The target is single-stranded DNA-binding protein.

Target sequence: MAGSVNKVILVGNLGQDPEIRSFSNGGQVANLSIATSESWKDKNSGERRERTEWHRVAIMSEPLVRVAQNYLKKGSKVYIEGQLETRKWQDKDGNDRYTTEVVLRPFRSELTMLDSRGGGDNMGGGYGQQISGGSGGMNEDRGGGGGRDFELDDEIPF

Starting minibinder sequence: SLEALFEMLAMEQYAHFYNRVVYERMNEAVAAGASAADPPAEVFGPLTEEEMRDAMDYFMKFFMDYLRSQ

Predicted complex (target, then binder):
Amino acid sequence: MAGSVNKVILVGNLGQDPEIRSFSNGGQVANLSIATSESWKDKNSGERRERTEWHRVAIMSEPLVRVAQNYLKKGSKVYIEGQLETRKWQDKDGNDRYTTEVVLRPFRSELTMLDSRGGGDNMGGGYGQQISGGSGGMNEDRGGGGGRDFELDDEIPF
Amino acid sequence: SLEALFEMLAMEQYAHFYNRVVYERMNEAVAAGASAADPPAEVFGPLTEEEMRDAMDYFMKFFMDYLRSQ
């Protein structure tokens, strides 16, 4: 074994309901589009800037497809672990195309819902509930900015 | 069976093809003035009938290339 690592971690929000496809062999695939955002203050202008990246996530793990199908929807916030895969494809004109996606395969992936299941905007839902297996992280999470400055309306901003 | 092999290969390639479609839809939306940070909902929608036909053509080509390599 060459000692390499291929792991991607994303925390973000779904831009659309999961796209689920079933096959006659009993297998299923789910596709997610996950947005991640960064914001900062421009030193020169003082204006707040924001950058959003869209990531395509494919779920090939049957239990995780069921979680996506049953519990995820547009706007859902998730934590995932997966792997990068780049695929080569030729179009009808013979031009090479390459796409890179995050793939959640069995045994080397994780999908965790970070939303409160009650759907409220309370602060208590979902924090820290998913992993503290060994209590190895005795420190609380560091202060991450991130606040919950959603608008007063029900819509989750992207 | 050849049918089972085709299905397995199509399943493996489906997410890849769908993500290409999303890329193309996003590029078109941005060219028409949409924001990449807030794309129209149809960018992430299901494949149209035409796109599904293109997907099946792609899967068949992939399958035939696989068979030739055996």
């Amino acid at each position: 074994m060459a000692g390499s690592v291929n792991k991607v971690i994303l925390v973000g929000n779904l831009g659309q309901d999961p796209e689920i496809r079933s096959f006659s062999n009993g297998g299923q695939v789910a596709n997610l589009s996950i947005a991640t955002s960064e914001s900062w203050k421009d030193k020169n202008s003082g204006e707040r800037r924001e950058r959003t990246e869209w990531h395509r996530v494919a779920i090939m793990s049957e239990p995780l497809v069921r979680v996506a199908q049953n519990y995820l929807k547009k706007g859902s916030k998730v934590y995932i672990e997966g792997q990068l895969e780049t695929r080569k494809w030729q179009d009808k004109d013979g031009n090479d195309r390459y796409t890179t996606e995050v793939v959640l395969r069995p045994f080397r992936s994780e999908l965790t819902m970070l939303d409160s299941r009650g759907g409220g905007d309370n602060m208590g839902g979902g924090y820290g509930q998913q992993i503290s297996g060994g209590s190895g992280g005795m420190n609380e999470d560091r202060g991450g900015g991130g606040g919950r400055d959603f608008e007063l309306d029900d819509e989750i901003p992207f | 069976s050849l049918e089972a092999l085709f299905e397995m290969l199509a399943m493996e390639q489906y997410a890849h093809f769908y993500n290409r479609v999303v890329y193309e839809r996003m590029n078109e939306a941005v060219a028409a003035g949409a924001s990449a940070a807030d794309p129209p909902a149809e960018v992430f929608g299901p494949l149209t009938e035409e796109e599904m036909r293109d997907a099946m053509d792609y899967f068949m080509k992939f399958f035939m290339d696989y068979l030739r390599s055996q």

The structures and binding effects described here are all computed estimates, which only experiments could confirm.

## Design 1: Position 17

Phe17, in the binder's first helix, makes no lasting contact with the target. What does Phe17→Ile do?

Result: The mutation is predicted to be tolerated, and the starting sequence remains the working design. Ile17 finds no steady partner either, which probably explains why a branched side chain can stand in for the ring.

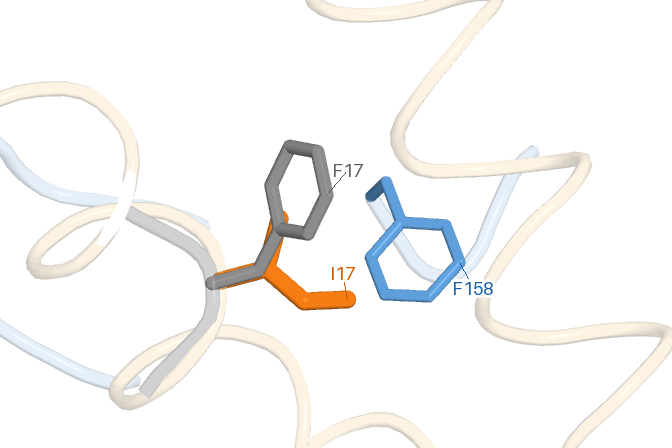
Phe17→Ile with target Phe158, showing the old side chain in gray, the new one in orange and the target in blue. Only one of the repeated predictions is pictured each time, with dashes for its possible hydrogen bonds; the text goes by what most predictions agree on, which may be fewer bonds.

## Design 2: Positions 7 and 20

In the first helix, Glu7 hydrogen-bonds to target Ser24, including its backbone, while Arg20 rests against target Trp89. How do Glu7→Phe and Arg20→Phe fare together?

Result: Predicted affinity decreases, and the model cannot place the binder reliably. Phenylalanine cannot reproduce the hydrogen bonding of Glu7, but either mutation could be responsible.

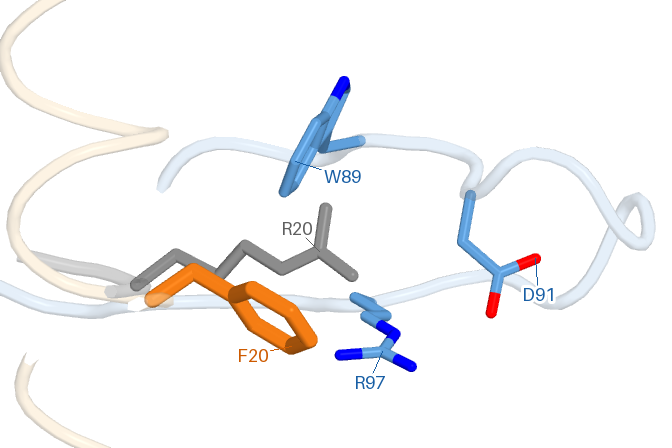
Arg20→Phe with target Trp89, Asp91 and Arg97.

## Design 3: Position 44

Phe44, in the binder's loop, nestles against target Gln16, Ser33 and Trp54. What follows when Phe44→Tyr adds a hydroxyl?

Result: By the model, this design is less likely to bind, and its bound arrangement is uncertain. A partly buried hydroxyl needs room and a hydrogen-bond partner, and in this particular binder it may lack them.

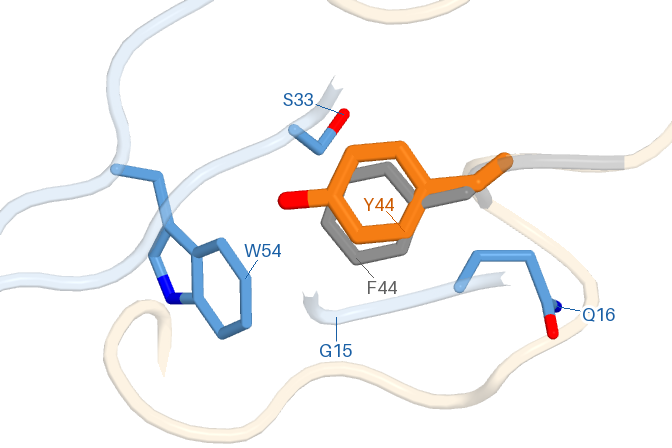
Phe44→Tyr with target Gly15, Gln16, Ser33 and Trp54.

## Design 4: Positions 24 and 44

Glu24, in the first helix, has no steady target partner, and Phe44 lies against target Gln16, Ser33 and Trp54. What if the charge reversal Glu24→Lys accompanies Phe44→Tyr?

Result: The pair is predicted to be damaging, and no dependable complex emerges. Since Tyr44 is unfavorable by itself in this background, the effect of Lys24 remains unknown.

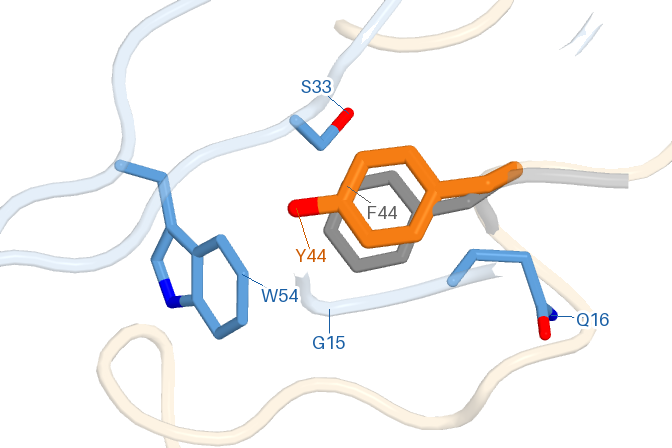
Phe44→Tyr beside target Gln16, Ser33 and Trp54.

## Design 5: Position 24

Binder Glu24 holds no persistent contact with the target. What happens when Glu24→Tyr is the only mutation?

Result: Predicted affinity falls below that of the working design, with no trustworthy placement on the target. The contacts do not explain this loss.

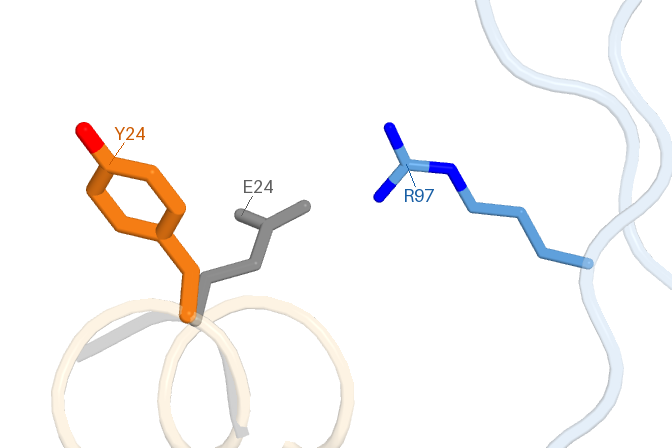
Glu24→Tyr with target Arg97.

## Design 6: Positions 15 and 20

Ala15, in the first helix, lightly brushes target Val29, Asn31, Ala58 and Glu101, and binder Arg20 leans on target Trp89. What should we expect from Ala15→His with Arg20→Leu?

Result: The model makes binding less likely and leaves the geometry unresolved. Histidine may crowd a site where alanine already has close neighbors, although Leu20 could also contribute.

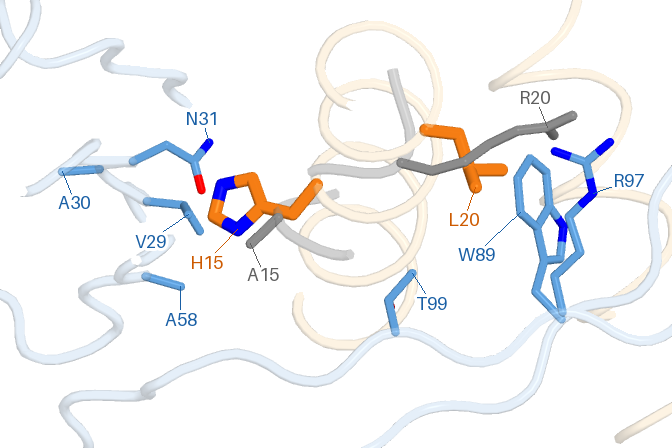
Ala15→His and Arg20→Leu with target Val29, Asn31, Ala58 and Trp89.

## Design 7: Position 10

Ala10, in the first helix, only grazes target Phe23. What comes of removing its methyl group through Ala10→Gly?

Result: The mutation is predicted to be damaging, and its contacts cannot be assigned with confidence. Glycine's flexibility may destabilize the helix, and the light touch on the target's ring may also matter.

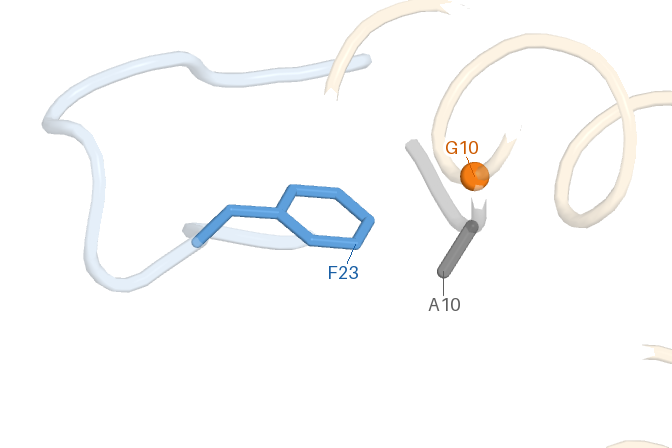
Ala10→Gly with target Phe23.

## Design 8: Positions 7 and 36

Binder Glu7 hydrogen-bonds to target Ser24, and the backbone of Ala36, in the binder's loop, hydrogen-bonds to target Trp54. How does the binder respond to Glu7→Met and Ala36→Val?

Result: Predicted affinity decreases, and the model settles on no clear binding mode. Lost hydrogen bonding at position 7 or a loop disturbed by branched valine could account for it.

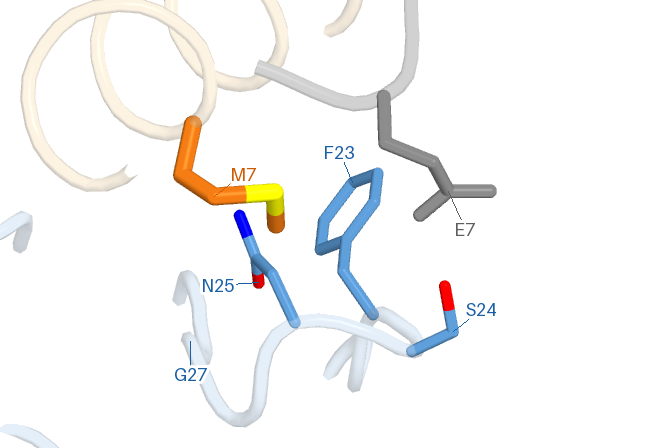
Glu7→Met with target Phe23, Ser24, Asn25 and Gly27.

## Design 9: Positions 13 and 58

Gln13, in the first helix, just reaches target Arg87, while Tyr58, in the second, has no regular partner. Where do Gln13→Glu and Tyr58→Leu take the design?

Result: Predicted affinity is about the same, so the working design stays. Glu13 forms a salt bridge with target Arg87, and Leu58 remains unengaged. Elsewhere, binder Met11 gains packing with target Gln28, and binder Asn19 hydrogen-bonds to target Asn31. The salt bridge may only repay the cost of drawing its charges out of water.

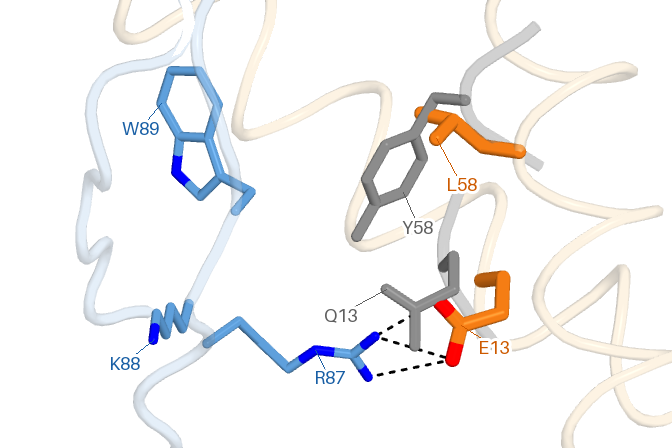
Gln13→Glu and Tyr58→Leu with target Arg87, Lys88 and Trp89.

## Design 10: Positions 10 and 37

Binder Ala10 skims target Phe23, and Ala37, in the loop, makes glancing contact with target Thr52 and Trp54. What is the effect of Ala10→Met with Ala37→Ser?

Result: This design is less likely to bind, by the model. Its position on the target is too uncertain to reveal a cause or implicate either mutation.

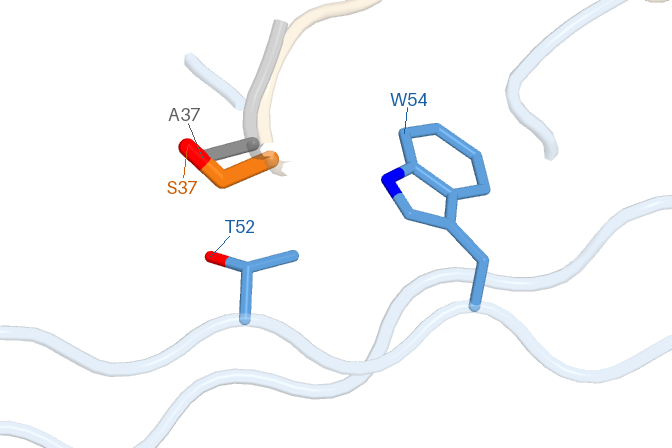
Ala37→Ser with target Thr52 and Trp54.

## Design 11: Position 23

Tyr23, in the first helix, lies against target Arg56. What happens when Tyr23→Asp exchanges the ring for a short acid?

Result: Predicted affinity increases greatly, and this becomes the working design. Asp23 forms a salt bridge with target Arg56 and both touches and hydrogen-bonds to target Thr99. A compact carboxylate probably suits this site because it can satisfy a positive charge and a neighboring polar group at once.

Farther away, binder Ala15 now packs against target Val29 and Met60, and its backbone hydrogen-bonds to target Asn31. Binder Glu12 no longer sits near the like charge of target Glu85. These shifts may help too, although binder Glu7 loses its bond to the target Ser24 backbone and binder Tyr14 its packing with target Glu19.

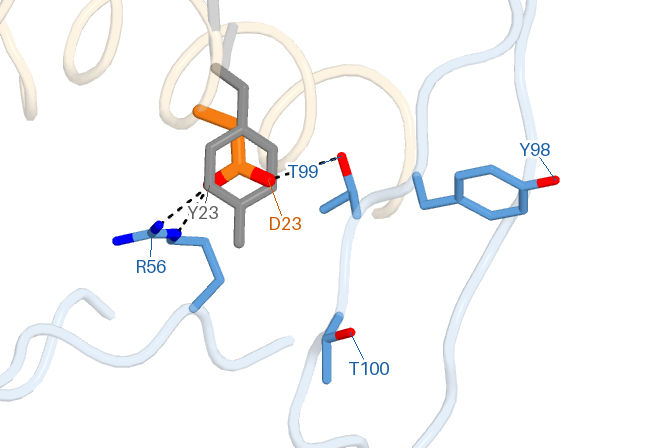
Tyr23→Asp with target Arg56, Tyr98, Thr99 and Thr100.

## Design 12: Positions 10 and 55

Binder Ala10 has only faint contact with target Phe23, and Ala55, in the second helix, has no steady partner. How do Ala10→Lys and Ala55→Phe compare?

Result: The pair is predicted to be advantageous and joins Asp23 in the working design. Lys10 packs against target Phe23, while Phe55 makes no lasting target contact. Lysine's long hydrocarbon stem plausibly covers the ring better than a methyl group does, but an effect of Phe55 within the binder cannot be excluded.

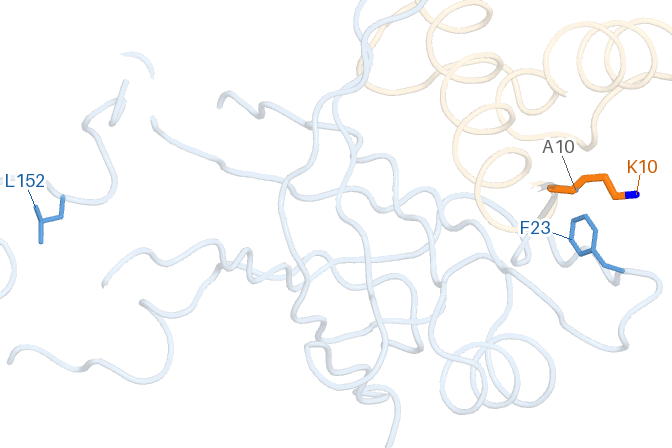
Ala10→Lys with target Phe23 and Leu152.

## Design 13: Positions 7 and 27

Binder Glu7 now hydrogen-bonds to target Ser24 and rests on target Asn25. Asn27, farther along the same helix, has no stable contact. What do Glu7→Ile and Asn27→Glu bring?

Result: The model finds this design more likely to bind, and both mutations enter the working design. Ile7 keeps the packing against target Asn25 without the hydrogen bond, and Glu27 forms a salt bridge with target Arg97. Binder Phe6 and Asn19 also gain packing with target Phe158 and Glu101, respectively. The new charge pair is a plausible contributor, though neither mutation is tested alone.

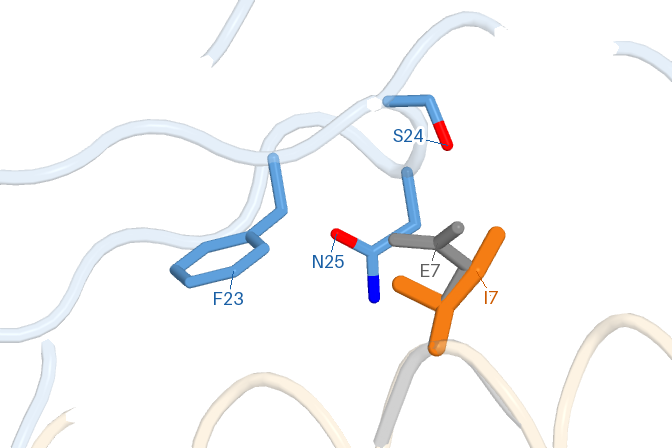
Glu7→Ile with target Phe23, Ser24 and Asn25.

## Design 14: Positions 10 and 12

In the working design, Lys10 lies on target Phe23 and pairs with target Asp154. Binder Glu12 touches target Met60 and pairs with target Arg105. What if Lys10→Met and Glu12→Pro remove both charges?

Result: The pair is predicted to be tolerated but is not carried forward. Both salt bridges disappear, yet Met10 packs against target Phe23 and Phe158, Pro12 still meets target Met60, and binder Asp54 gains a salt bridge with target Lys92. The new contacts may offset the losses and any helix strain from proline.

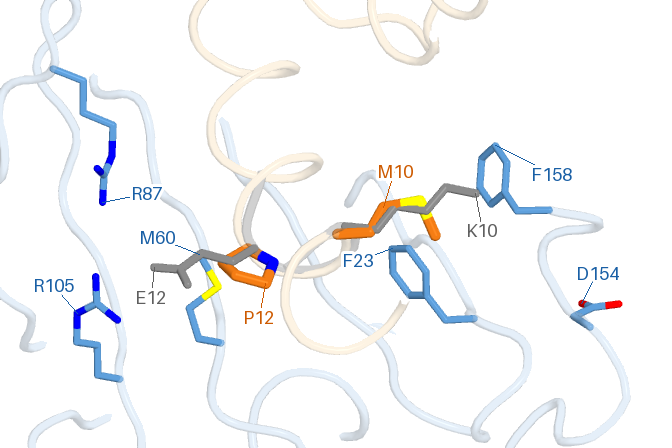
Lys10→Met and Glu12→Pro with target Phe23, Met60, Arg105, Asp154 and Phe158.

## Design 15: Positions 26 and 54

Met26, in the first helix, packs against target Trp54. The binder's own Asp54, in the second helix, scarcely reaches target Lys92. How do Met26→Ile and Asp54→Glu turn out?

Result: Predicted affinity decreases. Binder Glu54 makes a salt bridge with target Lys92, but Ile26 leaves the tryptophan and only brushes target Arg56. Methionine's reach toward the ring may be worth more than the added charge pair.

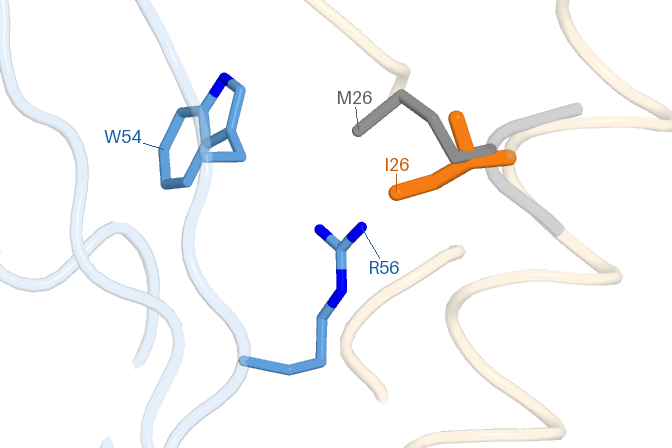
Met26→Ile with target Trp54 and Arg56.

## Design 16: Positions 24 and 46

Binder Glu24 now rests against target Trp89, and Pro46, in the loop, grazes target Glu19. What follows from Glu24→Phe with Pro46→Asn?

Result: The combination is predicted to be severely damaging, and no reliable bound structure is obtained. Together with Design 5, it suggests that aromatic rings suit position 24 poorly, though losing proline could also loosen the loop.

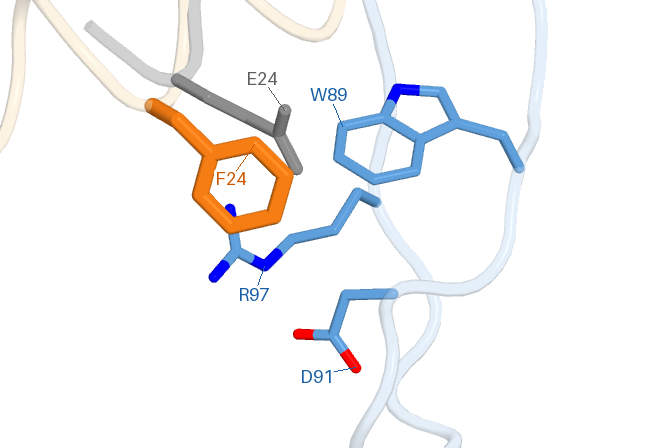
Glu24→Phe with target Trp89, Asp91 and Arg97.

## Design 17: Positions 11 and 16

In the first helix, Met11 fits against target Phe23, Gly27, Gln28 and Val29. Binder His16 packs against target Met60, Arg87 and Glu101, hydrogen-bonding to the arginine and glutamate. What do Met11→Lys and His16→Val do?

Result: Predicted affinity decreases sharply. Lys11 keeps target Phe23 and Gly27 but exchanges Gln28 and Val29 for Met60, whose backbone it hydrogen-bonds, and a salt bridge with target Glu62. Val16 touches target Arg87 and Trp89 without hydrogen bonding.

Binder Tyr14 regains packing with target Glu19, but binder Ala15 loses target Val29, and both Ala15 and binder Asn19 lose their bonds to target Asn31. The mutations together seem to disrupt a closely fitted patch that the new contacts cannot replace.

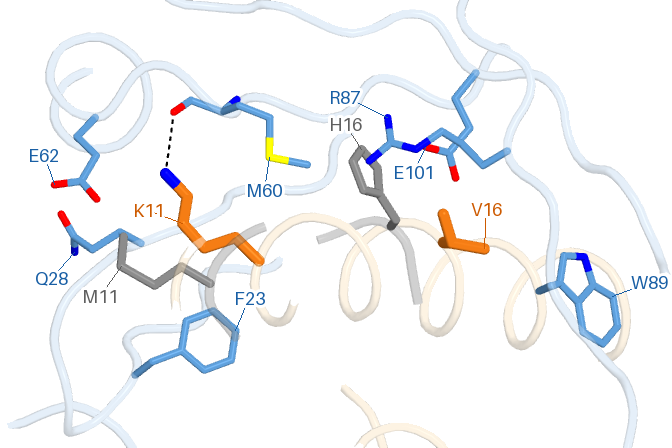
Met11→Lys and His16→Val with target Phe23, Met60, Glu62, Arg87, Trp89 and Glu101.

## Design 18: Positions 23 and 44

Binder Asp23 sits against target Arg56 and Thr99, with a salt bridge to the former and a hydrogen bond to the latter. Binder Phe44 contacts target Gly15, Gln16, Ser33 and Trp54. What happens with Asp23→Glu and Phe44→Tyr?

Result: By the model, binding is far less likely, and the complex is poorly defined. Glutamate keeps the charge but may overshoot the spot aspartate reaches. Tyr44, unfavorable in Design 3, could also be responsible.

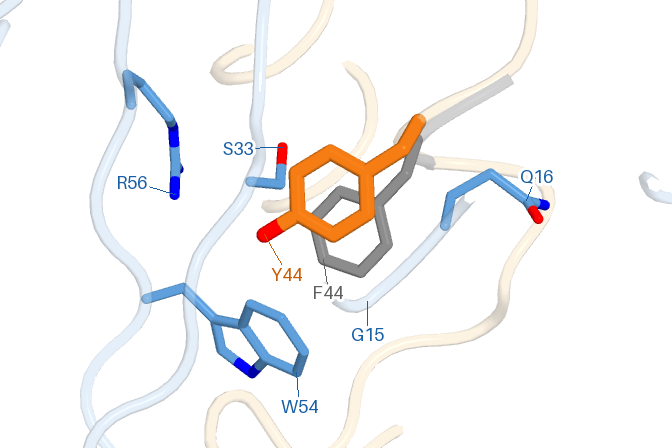
Phe44→Tyr with target Gln16, Ser33, Trp54 and Arg56.

## Design 19: Positions 20 and 44

Binder Arg20 lies on target Trp89, and binder Phe44 on target Gly15, Gln16, Ser33 and Trp54. How does Arg20→Tyr combine with Phe44→Tyr?

Result: Predicted affinity is essentially unchanged, and the working design is retained. Tyr20 packs against target Trp89, Arg97 and Thr99, while Tyr44 keeps only target Gln16 and Ser33. Binder His16 and Phe17 gain contact with target Trp89, which binder Glu24 leaves for a salt bridge with target Arg97. Hydrogen bonds are lost between binder Asp23 and target Thr99, and between the binder's Ala37 backbone and target Trp54. Gains around target Trp89 may balance losses around Trp54, so the cost of Tyr44 could be masked or depend on its setting.

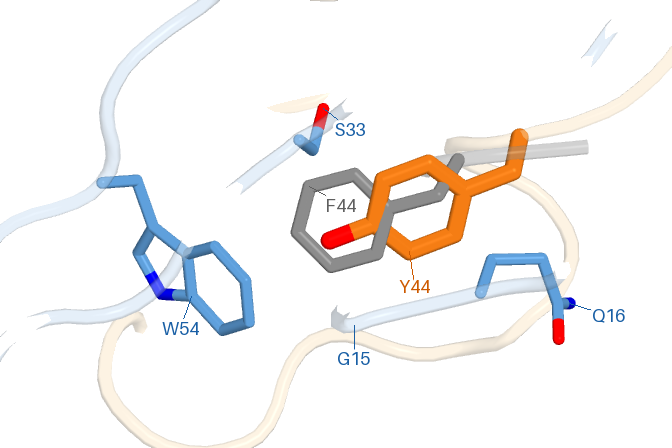
Phe44→Tyr shown with target Gly15, Gln16, Ser33 and Trp54.

## What the target asks of a binder

The best overall is Design 13, which carries Glu7→Ile, Ala10→Lys, Tyr23→Asp, Asn27→Glu and Ala55→Phe. Its modelled interface is confident, and its predicted affinity is far above that of the start.

Final sequence: SLEALFIMLKMEQYAHFYNRVVDERMEEAVAAGASAADPPAEVFGPLTEEEMRDFMDYFMKFFMDYLRSQ

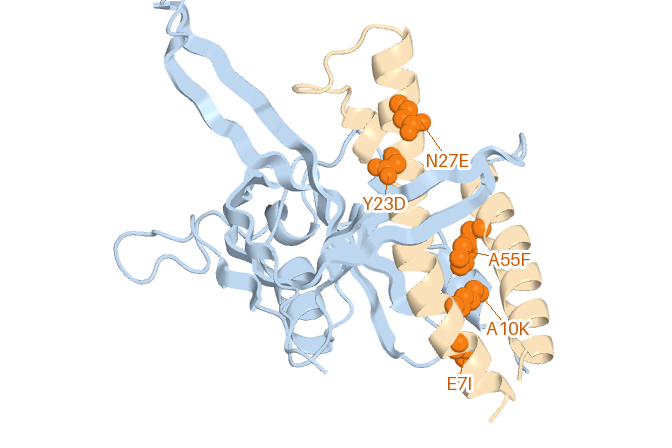
The whole final complex, with the target in pale blue, the binder in pale orange and side chains that differ from the start as orange spheres.

The predictions favor an interface carried by the binder's first helix and loop. The clearest preference is for a short acid, Asp23, facing target Arg56 and Thr99. Paired mutations give less direct support for an acid at position 27 facing target Arg97, isoleucine at 7 beside target Asn25, and a long side chain at 10 against target Phe23.

They also favor keeping nonpolar Met11 against target Phe23 and Val29, a small residue at 15, and hydrogen-bonding His16 and Asn19 near target Glu101. Around target Trp54, the preferred binder groups are flexible Met26, the loop backbone at 36 and 37, and the plain ring of Phe44.

The model argues against glycine at 10 and aromatic rings at 24, and it tolerates tyrosine at 44 only in the design that also carries Tyr20. Trading fitted packing for a salt bridge is best avoided too, since charge pairs accompany predicted gains here only where the surrounding fit is largely preserved.